A tyrosine, next to a methionine on one of the target's helices, draws side chains from both helices of a 68-residue minibinder. The target is a cyclin-like domain-containing protein from Nosematidae.

Target sequence: MKIFKQVFHDITNINKKNIKLTIHKSAHRRKLLRWLYEVTRDFKYEQSTFGIAVYILDTYTQKYGFELNNYQLLGITSLFIAAKMEESKLKGINDYVQVTDCYVKEEEILLMERHIINIHSFDIVTPHFYLKSWHLEKMSKKLSLAEKRELLFSTFAYFLEMSTCKKSMYSIFLDGIKEAENILAGHQIPKDLQFYINNNRITRHIKSRLVINK

Starting binder: MSEEELREEIRNIREFYRDLREVYKRYYKKLIENYGKELWEQAYRNKLEYLDEEEREVIEEAKRRAEQ

Predicted structure:
Amino acid sequence: MKIFKQVFHDITNINKKNIKLTIHKSAHRRKLLRWLYEVTRDFKYEQSTFGIAVYILDTYTQKYGFELNNYQLLGITSLFIAAKMEESKLKGINDYVQVTDCYVKEEEILLMERHIINIHSFDIVTPHFYLKSWHLEKMSKKLSLAEKRELLFSTFAYFLEMSTCKKSMYSIFLDGIKEAENILAGHQIPKDLQFYINNNRITRHIKSRLVINK
Amino acid sequence: MSEEELREEIRNIREFYRDLREVYKRYYKKLIENYGKELWEQAYRNKLEYLDEEEREVIEEAKRRAEQ
Repeated sequence: MKIFKQVFHDITNINKKNIKLTIHKSAHRRKLLRWLYEVTRDFKYEQSTFGIAVYILDTYTQKYGFELNNYQLLGITSLFIAAKMEESKLKGINDYVQVTDCYVKEEEILLMERHIINIHSFDIVTPHFYLKSWHLEKMSKKLSLAEKRELLFSTFAYFLEMSTCKKSMYSIFLDGIKEAENILAGHQIPKDLQFYINNNRITRHIKSRLVINK
Repeated sequence: MSEEELREEIRNIREFYRDLREVYKRYYKKLIENYGKELWEQAYRNKLEYLDEEEREVIEEAKRRAEQ
């Protein structure tokens, strides 16, 4: 664990050659994560399922390398695995094939699933979204519990997208809370966070209410 | 940071990791159900140990911030 935190800090001090490679990987990762988020919402899956999927695919690429040709397959398979852990009602494998416009085949997903599960280090992430609501009690009483959860899911998805290295679960939790509170206080919403706000029906309504009350 | 504020933050950290351990317990059960159990029991124990270490580090960081 100490090594993982050190790697994150050391990346900020890395030479320019590694910075260019990181930016290229980040652009493809951003595209994949935003697509997976849309799929997660379309399937009516929990935001925590998205968080688990992101952790699976990032852990895989960190340990076994980034490969663009299989990145969509890795992403959709990671969501397939995450849903088995988090969802009570699962979409069938054909639904996963269809959201790739059938570019990814059923047998490829099943083989990739077996590959991911059978690789050493079965450190498959739990979602930081399933935390007890002690902090939610202190957030604005103008929001229902469901509204608070969806707002936090959007800020957590944003911070998962912005991270190229794993932070502690508690740090990601605090960052998400702080950003949700900034939004409720009327602070400017970062452009990349607006994607997650706008692609969630509930958080879009929260944003609209804040504009009207200004 | 006051002594009361630090005490509350440490309580919040402990609650957070307590809840996270319960989530991992549920996920390990799901992994066994879906994929079999042979390698997962050790991975679960390793994960609990990792969470214990992370919790300690987060608490120590909170204490260091309170001393400033």

All structures and binding effects here are computed, and only experiments could confirm them. Each variant is built on the baseline, the best design up to that point, and is compared with it.

## Valine at position 35

What happens if we change Tyr35 to Val in the binder's first helix? The variant ranks lower. Tyr35 hydrogen-bonds to the target's Glu113 and rests against both it and Ile117. The variant cannot be placed reliably, but valine presumably lacks the reach, as well as the hydroxyl, for that role.

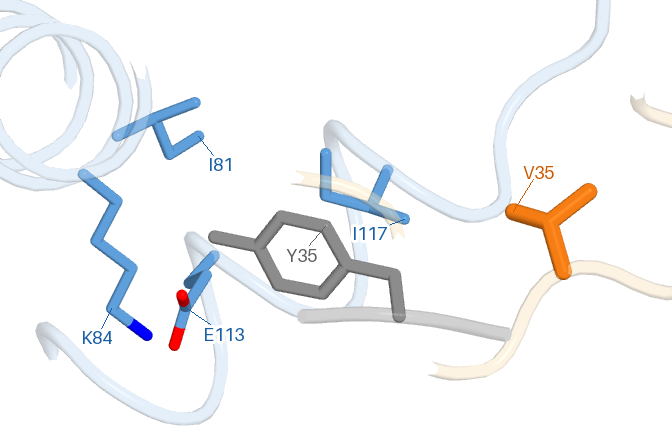
Tyr35 to Val overlaid on the baseline pose near Glu113 and Ile117, with the old side chain gray, the new one orange and target residues blue. Each close-up shows one of several predicted models, with close polar atoms joined by dashes; some don't hold up in repeat predictions, and the text doesn't count them.

## Alanine at position 16

How does Phe16 to Ala, also in the first helix, fare? It is predicted to weaken binding. The binder's ring lies against the target's Met169, Tyr170 and Phe173. Alanine's pose is uncertain, though a methyl group would probably leave much of this hydrophobic patch uncovered.

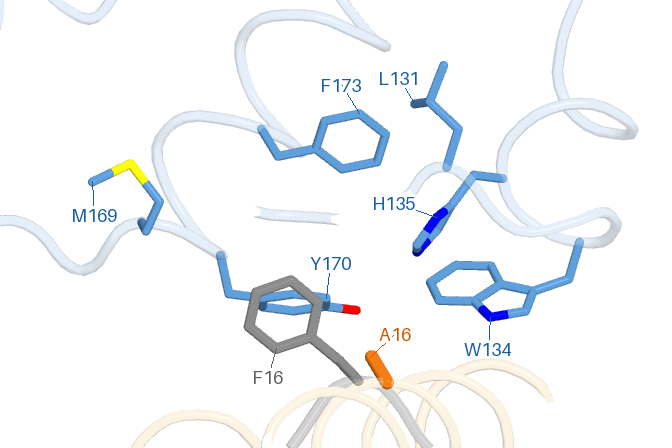
Phe16 to Ala near the target's Met169, Tyr170 and Phe173.

## Positions 35, 54 and 58

What if we combine Tyr35 to Phe, Glu54 to Phe and Val58 to Leu? The variant comes out far behind in the prediction, with no dependable pose. Phe35 lacks the hydroxyl that bonds to the target's Glu113. In the second helix, Phe54 cannot replace the glutamate's hydrogen bond to the target's Met169 backbone, and Leu58 enlarges a side chain already touching Tyr170. Any of these could contribute.

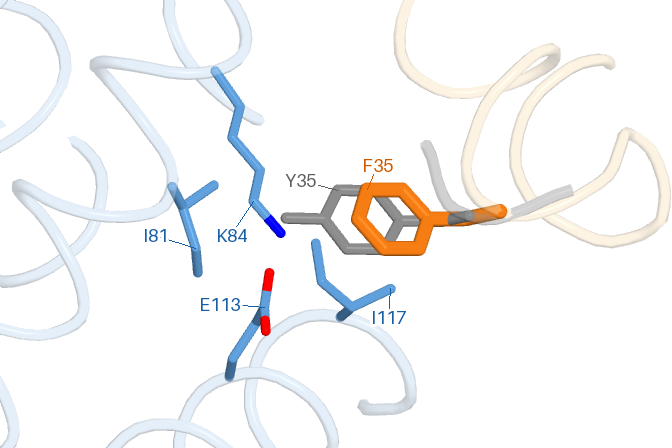
Tyr35 to Phe overlaid on the baseline pose near the target's Glu113 and Ile117.

## Positions 9, 16 and 39

And Glu9 to Asp, Phe16 to Met and Leu39 to Ile together? This variant is inferior by the score, and its placement is unresolved. Glu9 only grazes the target's Tyr170, and Leu39 has no regular partner. That makes the lost Phe16 ring the natural suspect, although its effect is not isolated.

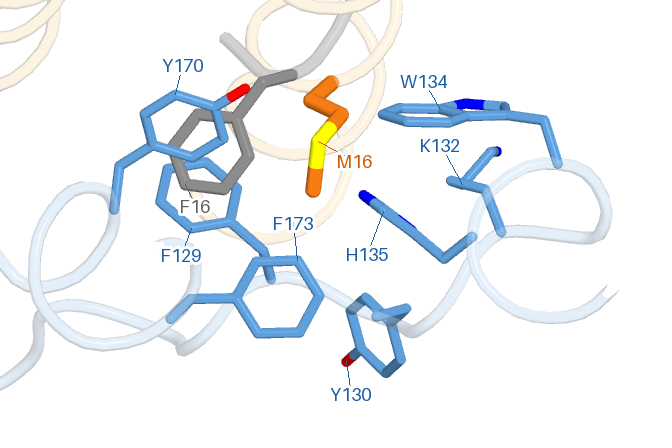
Phe16 to Met near the target's Trp134, Tyr170 and Phe173.

## Positions 22, 23 and 47

What do Glu22 to Lys, Val23 to Ile and Lys47 to Met do together? The variant ranks higher, and all three substitutions enter the baseline. Position 47, in the second helix, trades a salt bridge with the target's Asp123 for nonpolar contact with Val125. Position 23 brushes the target's Tyr130 instead of Thr126, while position 22 still has no lasting contact.

The binder also shifts. Its Glu15 gains a hydrogen bond to the target's Trp134, its Tyr24 meets Met169, and its Trp40 meets Ser121. The gain may reflect this new seating, and no single substitution can claim it.

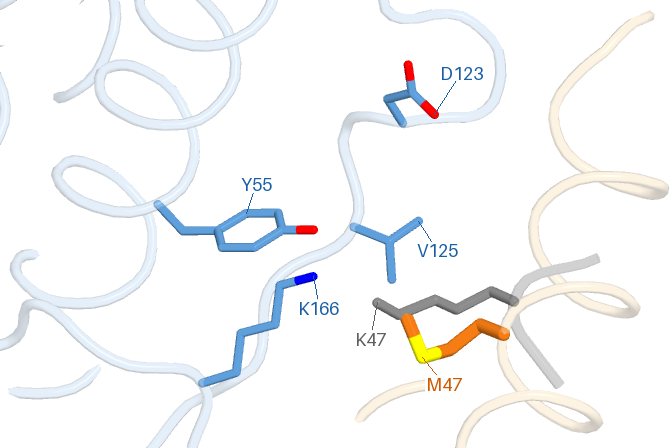
Lys47 to Met near the target's Asp123 and Val125.

## Leucine at position 16

Where does Phe16 to Leu land? It is predicted to bind far more weakly, and no trustworthy pose emerges. Leucine is hydrophobic too, so the target's Met169, Tyr170 and Phe173 seem to need something more specific, perhaps a flat aromatic face.

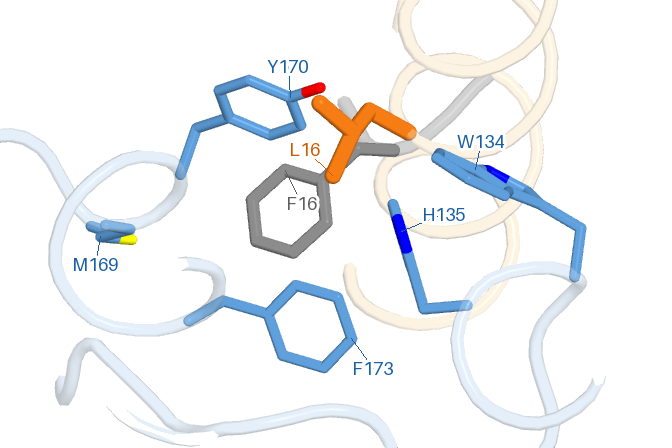
Phe16 to Leu overlaid on the baseline pose near the target's Met169, Tyr170 and Phe173.

## Methionine at position 58

What about Val58 to Met? It comes out behind in the prediction. Both side chains touch the target's Tyr170, but the binder's Glu15 loses contact with Trp134, and its Leu51 with Met169. The longer chain may disturb the surrounding fit.

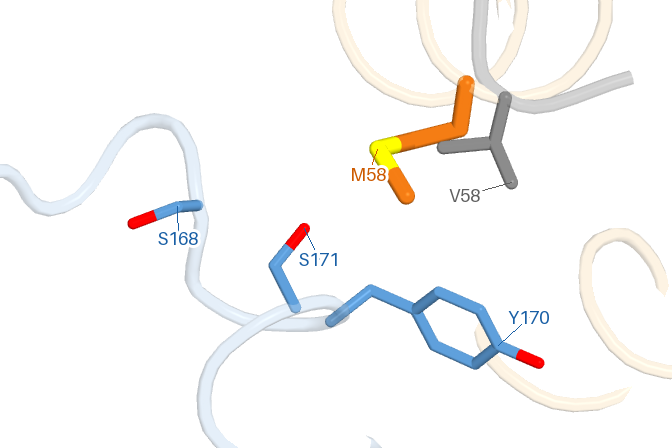
Val58 to Met near the target's Ser168, Tyr170 and Ser171.

## Valine at position 16

How does Phe16 to Val compare? It ranks far lower, with an uncertain pose. Valine probably cannot span the target's Met169, Tyr170 and Phe173 as the ring does. Size is not the whole story, though, since the smaller alanine cost less on the earlier baseline.

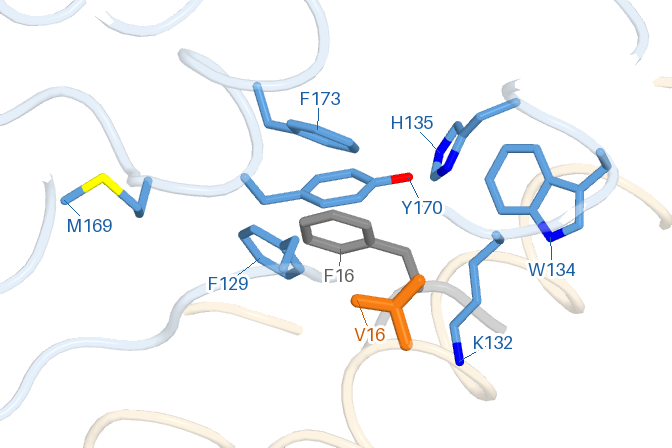
Phe16 to Val near the target's Met169, Tyr170 and Phe173.

## Glutamate at position 12

What follows from Asn12 to Glu, in the first helix? The substitution is predicted to weaken binding. Glutamate keeps asparagine's contact with the target's Trp134 and adds a salt bridge to Lys138, so the contacts do not explain the result. An extra charge pair is no guarantee of improvement.

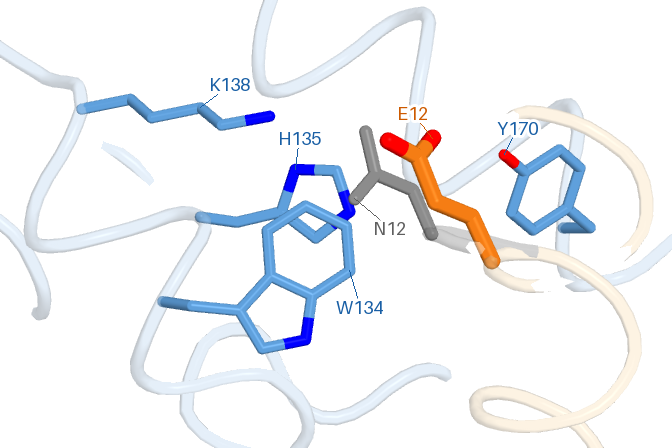
Asn12 to Glu near the target's Trp134 and Lys138.

## Phenylalanine at position 12

And if we change Asn12 to Phe? The variant is inferior by the score. The ring reaches beyond the target's Trp134 to His135 and Tyr170, but the binder moves. Its Leu20 and Tyr24 pick up the target's Pro127, while its Glu15 loses both packing and hydrogen bonding with Trp134. With glutamate also behind, this spot may prefer a compact, neutral residue.

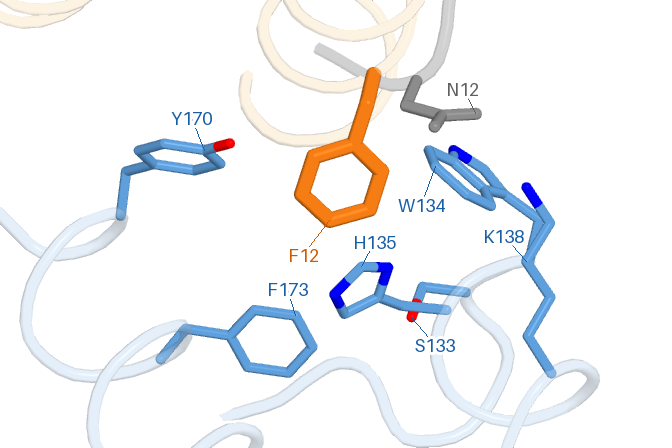
Asn12 to Phe near the target's Trp134, His135 and Tyr170.

## Positions 9, 26 and 39

What comes of Glu9 to Asp, Arg26 to Tyr and Leu39 to Phe? The combination ranks lower. Glu9 hydrogen-bonds to the target's Tyr170 in this baseline, and the shorter aspartate loses touch. Tyr26 gives up arginine's salt bridge to the target's Glu86, only skimming it and Met85. Position 39 keeps the target's Phe122 and exchanges Ser121 for His120.

As the pose shifts, the binder's Tyr27 and Asn46 gain packing, but its Glu15 and Tyr24 lose hydrogen bonds. The polar losses plausibly outweigh the gains, though we cannot single out one substitution.

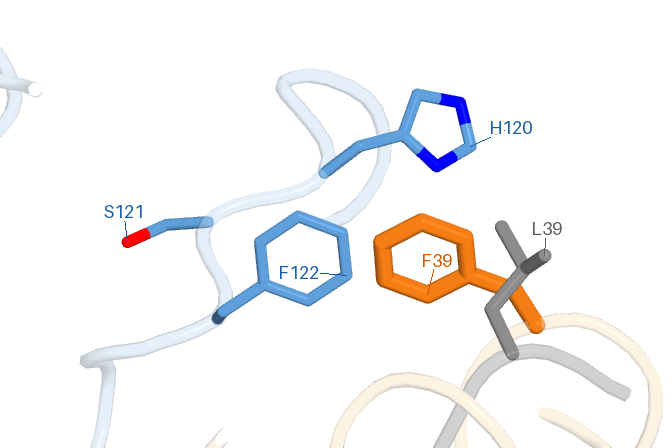
Leu39 to Phe near the target's His120, Ser121 and Phe122.

## Phenylalanine at position 40

What is the effect of Trp40 to Phe, in the second helix? It is predicted to strengthen binding and joins the baseline. Tryptophan touches the target's Ile117, Ser121 and Ile124, whereas phenylalanine sits against Ile117 and Phe122. The binder's Leu31 now reaches Phe122 too, and its Met47 reaches Ile124, although its Tyr24 leaves Thr126. The smaller ring may let these hydrophobic groups settle together.

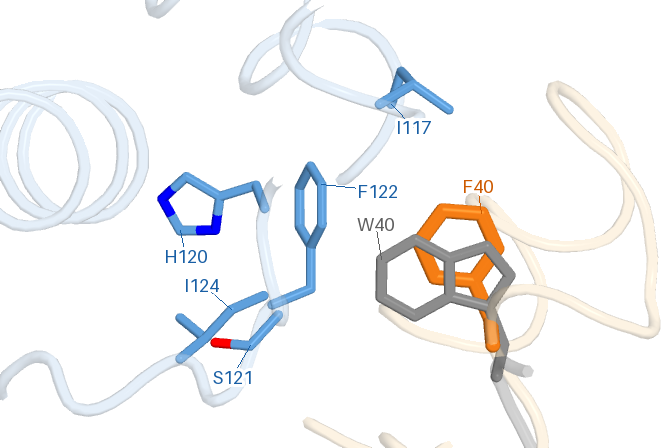
Trp40 to Phe near the target's Ile117, Ser121, Phe122 and Ile124.

## Positions 16, 20 and 24

What if Phe16 to Leu comes with Leu20 to Ile and Tyr24 to Asp? The variant is far inferior by the score and has no reliable placement. In the baseline, all three original residues touch the target's Met169. Leu20 also meets the target's His128, and Tyr24 hydrogen-bonds to its Ile124 backbone. Aspartate seems ill suited to such nonpolar company, but Leu16 alone already brought a large drop, so the other substitutions remain unjudged.

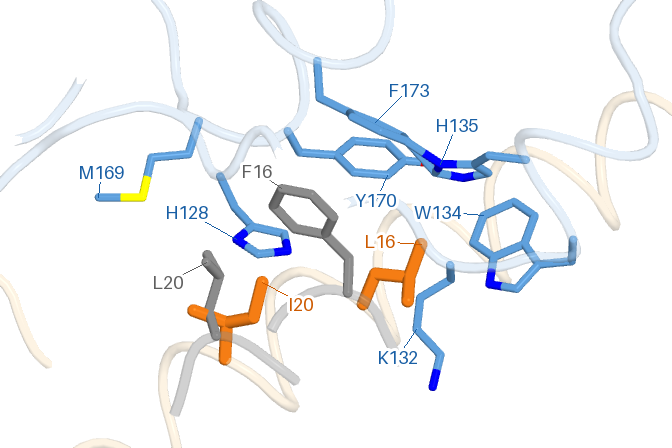
Phe16 to Leu and Leu20 to Ile overlaid on the baseline pose near the target's His128, Met169, Tyr170 and Phe173.

## Lysine at position 39

How does Leu39 to Lys, in the second helix, turn out? It comes out ahead in the prediction and is carried forward. Leucine makes only glancing contact with the target's Ile117 and Asn118. Lysine hydrogen-bonds to the backbone of both and of His120, just where a target helix ends. Helix ends like this expose carbonyl oxygens, which probably suit its positive amino group. The binder's Ile23 also settles against the target's Tyr130.

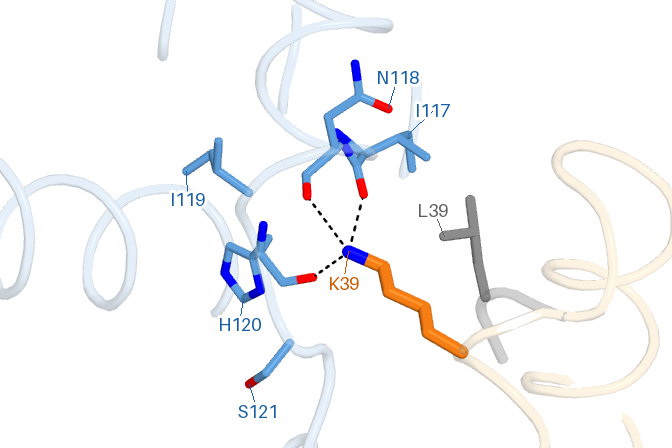
Leu39 to Lys near the target's Ile117, Asn118 and His120.

## Glutamate at position 16

What does Phe16 to Glu do? The variant is predicted to bind much more weakly. Position 16 leaves the target's Met169, Tyr170 and Phe173 for Phe129. The binder's Ile13 and Tyr17 lose Tyr170, and its Asp19 loses Tyr130. New contacts from the binder's Leu20, Tyr24 and Arg26 apparently cannot compensate. As with the other replacements here, the missing ring is a likely cause, and burying a charge would add to the cost.

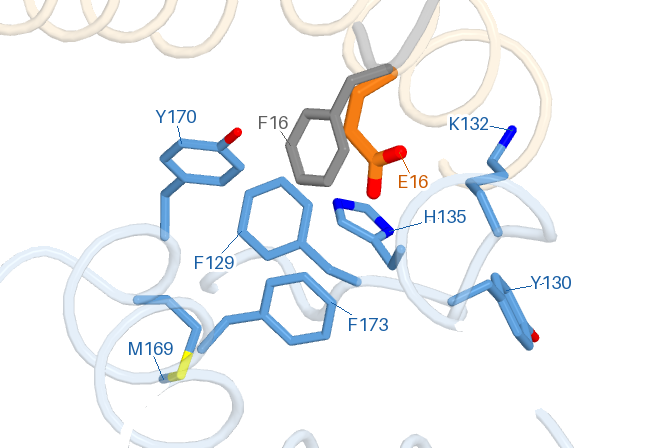
Phe16 to Glu near the target's Phe129, Met169, Tyr170 and Phe173.

## Phenylalanine at position 31

What about Leu31 to Phe, in the first helix? It ranks lower, so leucine stays. Both side chains lie against the target's Met85 and Phe122, which leaves the difference unexplained by contacts.

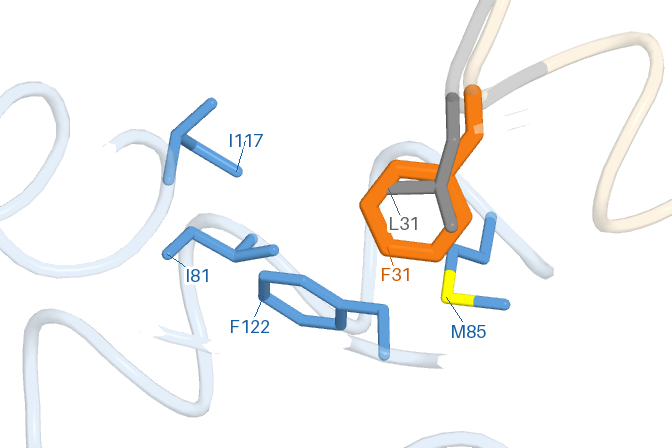
Leu31 to Phe near the target's Met85 and Phe122.

## What the target wants

The best design carries Glu22 to Lys, Val23 to Ile, Leu39 to Lys, Trp40 to Phe and Lys47 to Met. It ranks far higher than the start, and its interface is predicted with confidence.

Final binder: MSEEELREEIRNIREFYRDLRKIYKRYYKKLIENYGKEKFEQAYRNMLEYLDEEEREVIEEAKRRAEQ

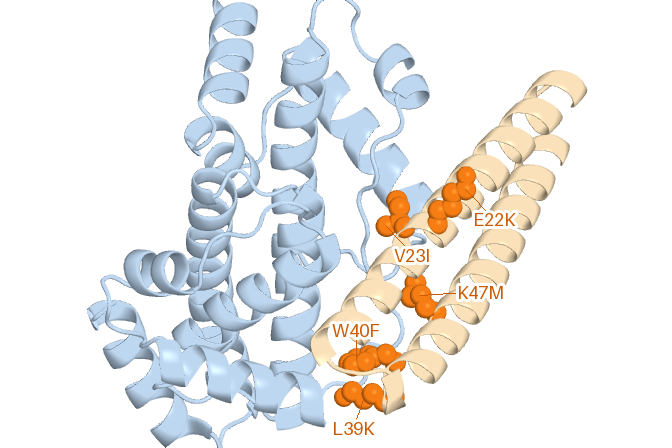
The final complex, with the target pale blue, the binder pale orange and side chains that differ from the start as orange spheres.

Above all, the predictions favor phenylalanine at binder position 16, against the target's Met169, Tyr170 and Phe173. Around it they favor compact Asn12 by the target's Trp134 and Val58 by its Tyr170. At the target's Ile117 and Phe122, they favor moderate hydrophobic bulk from the binder's Phe40 and Leu31, with Lys39 bonding to the nearby backbone and Tyr35 to Glu113.

The binder's Glu9, Arg26 and Glu54 supply polar links to the target's Tyr170, Glu86 and Met169 backbone, and its Leu20, Tyr24 and Met47 add packing, but these positions were changed only in groups. The predictions argue against removing the ring at 16, shrinking Tyr35 or enlarging positions 12, 31 and 58, even when the new side chain adds contacts.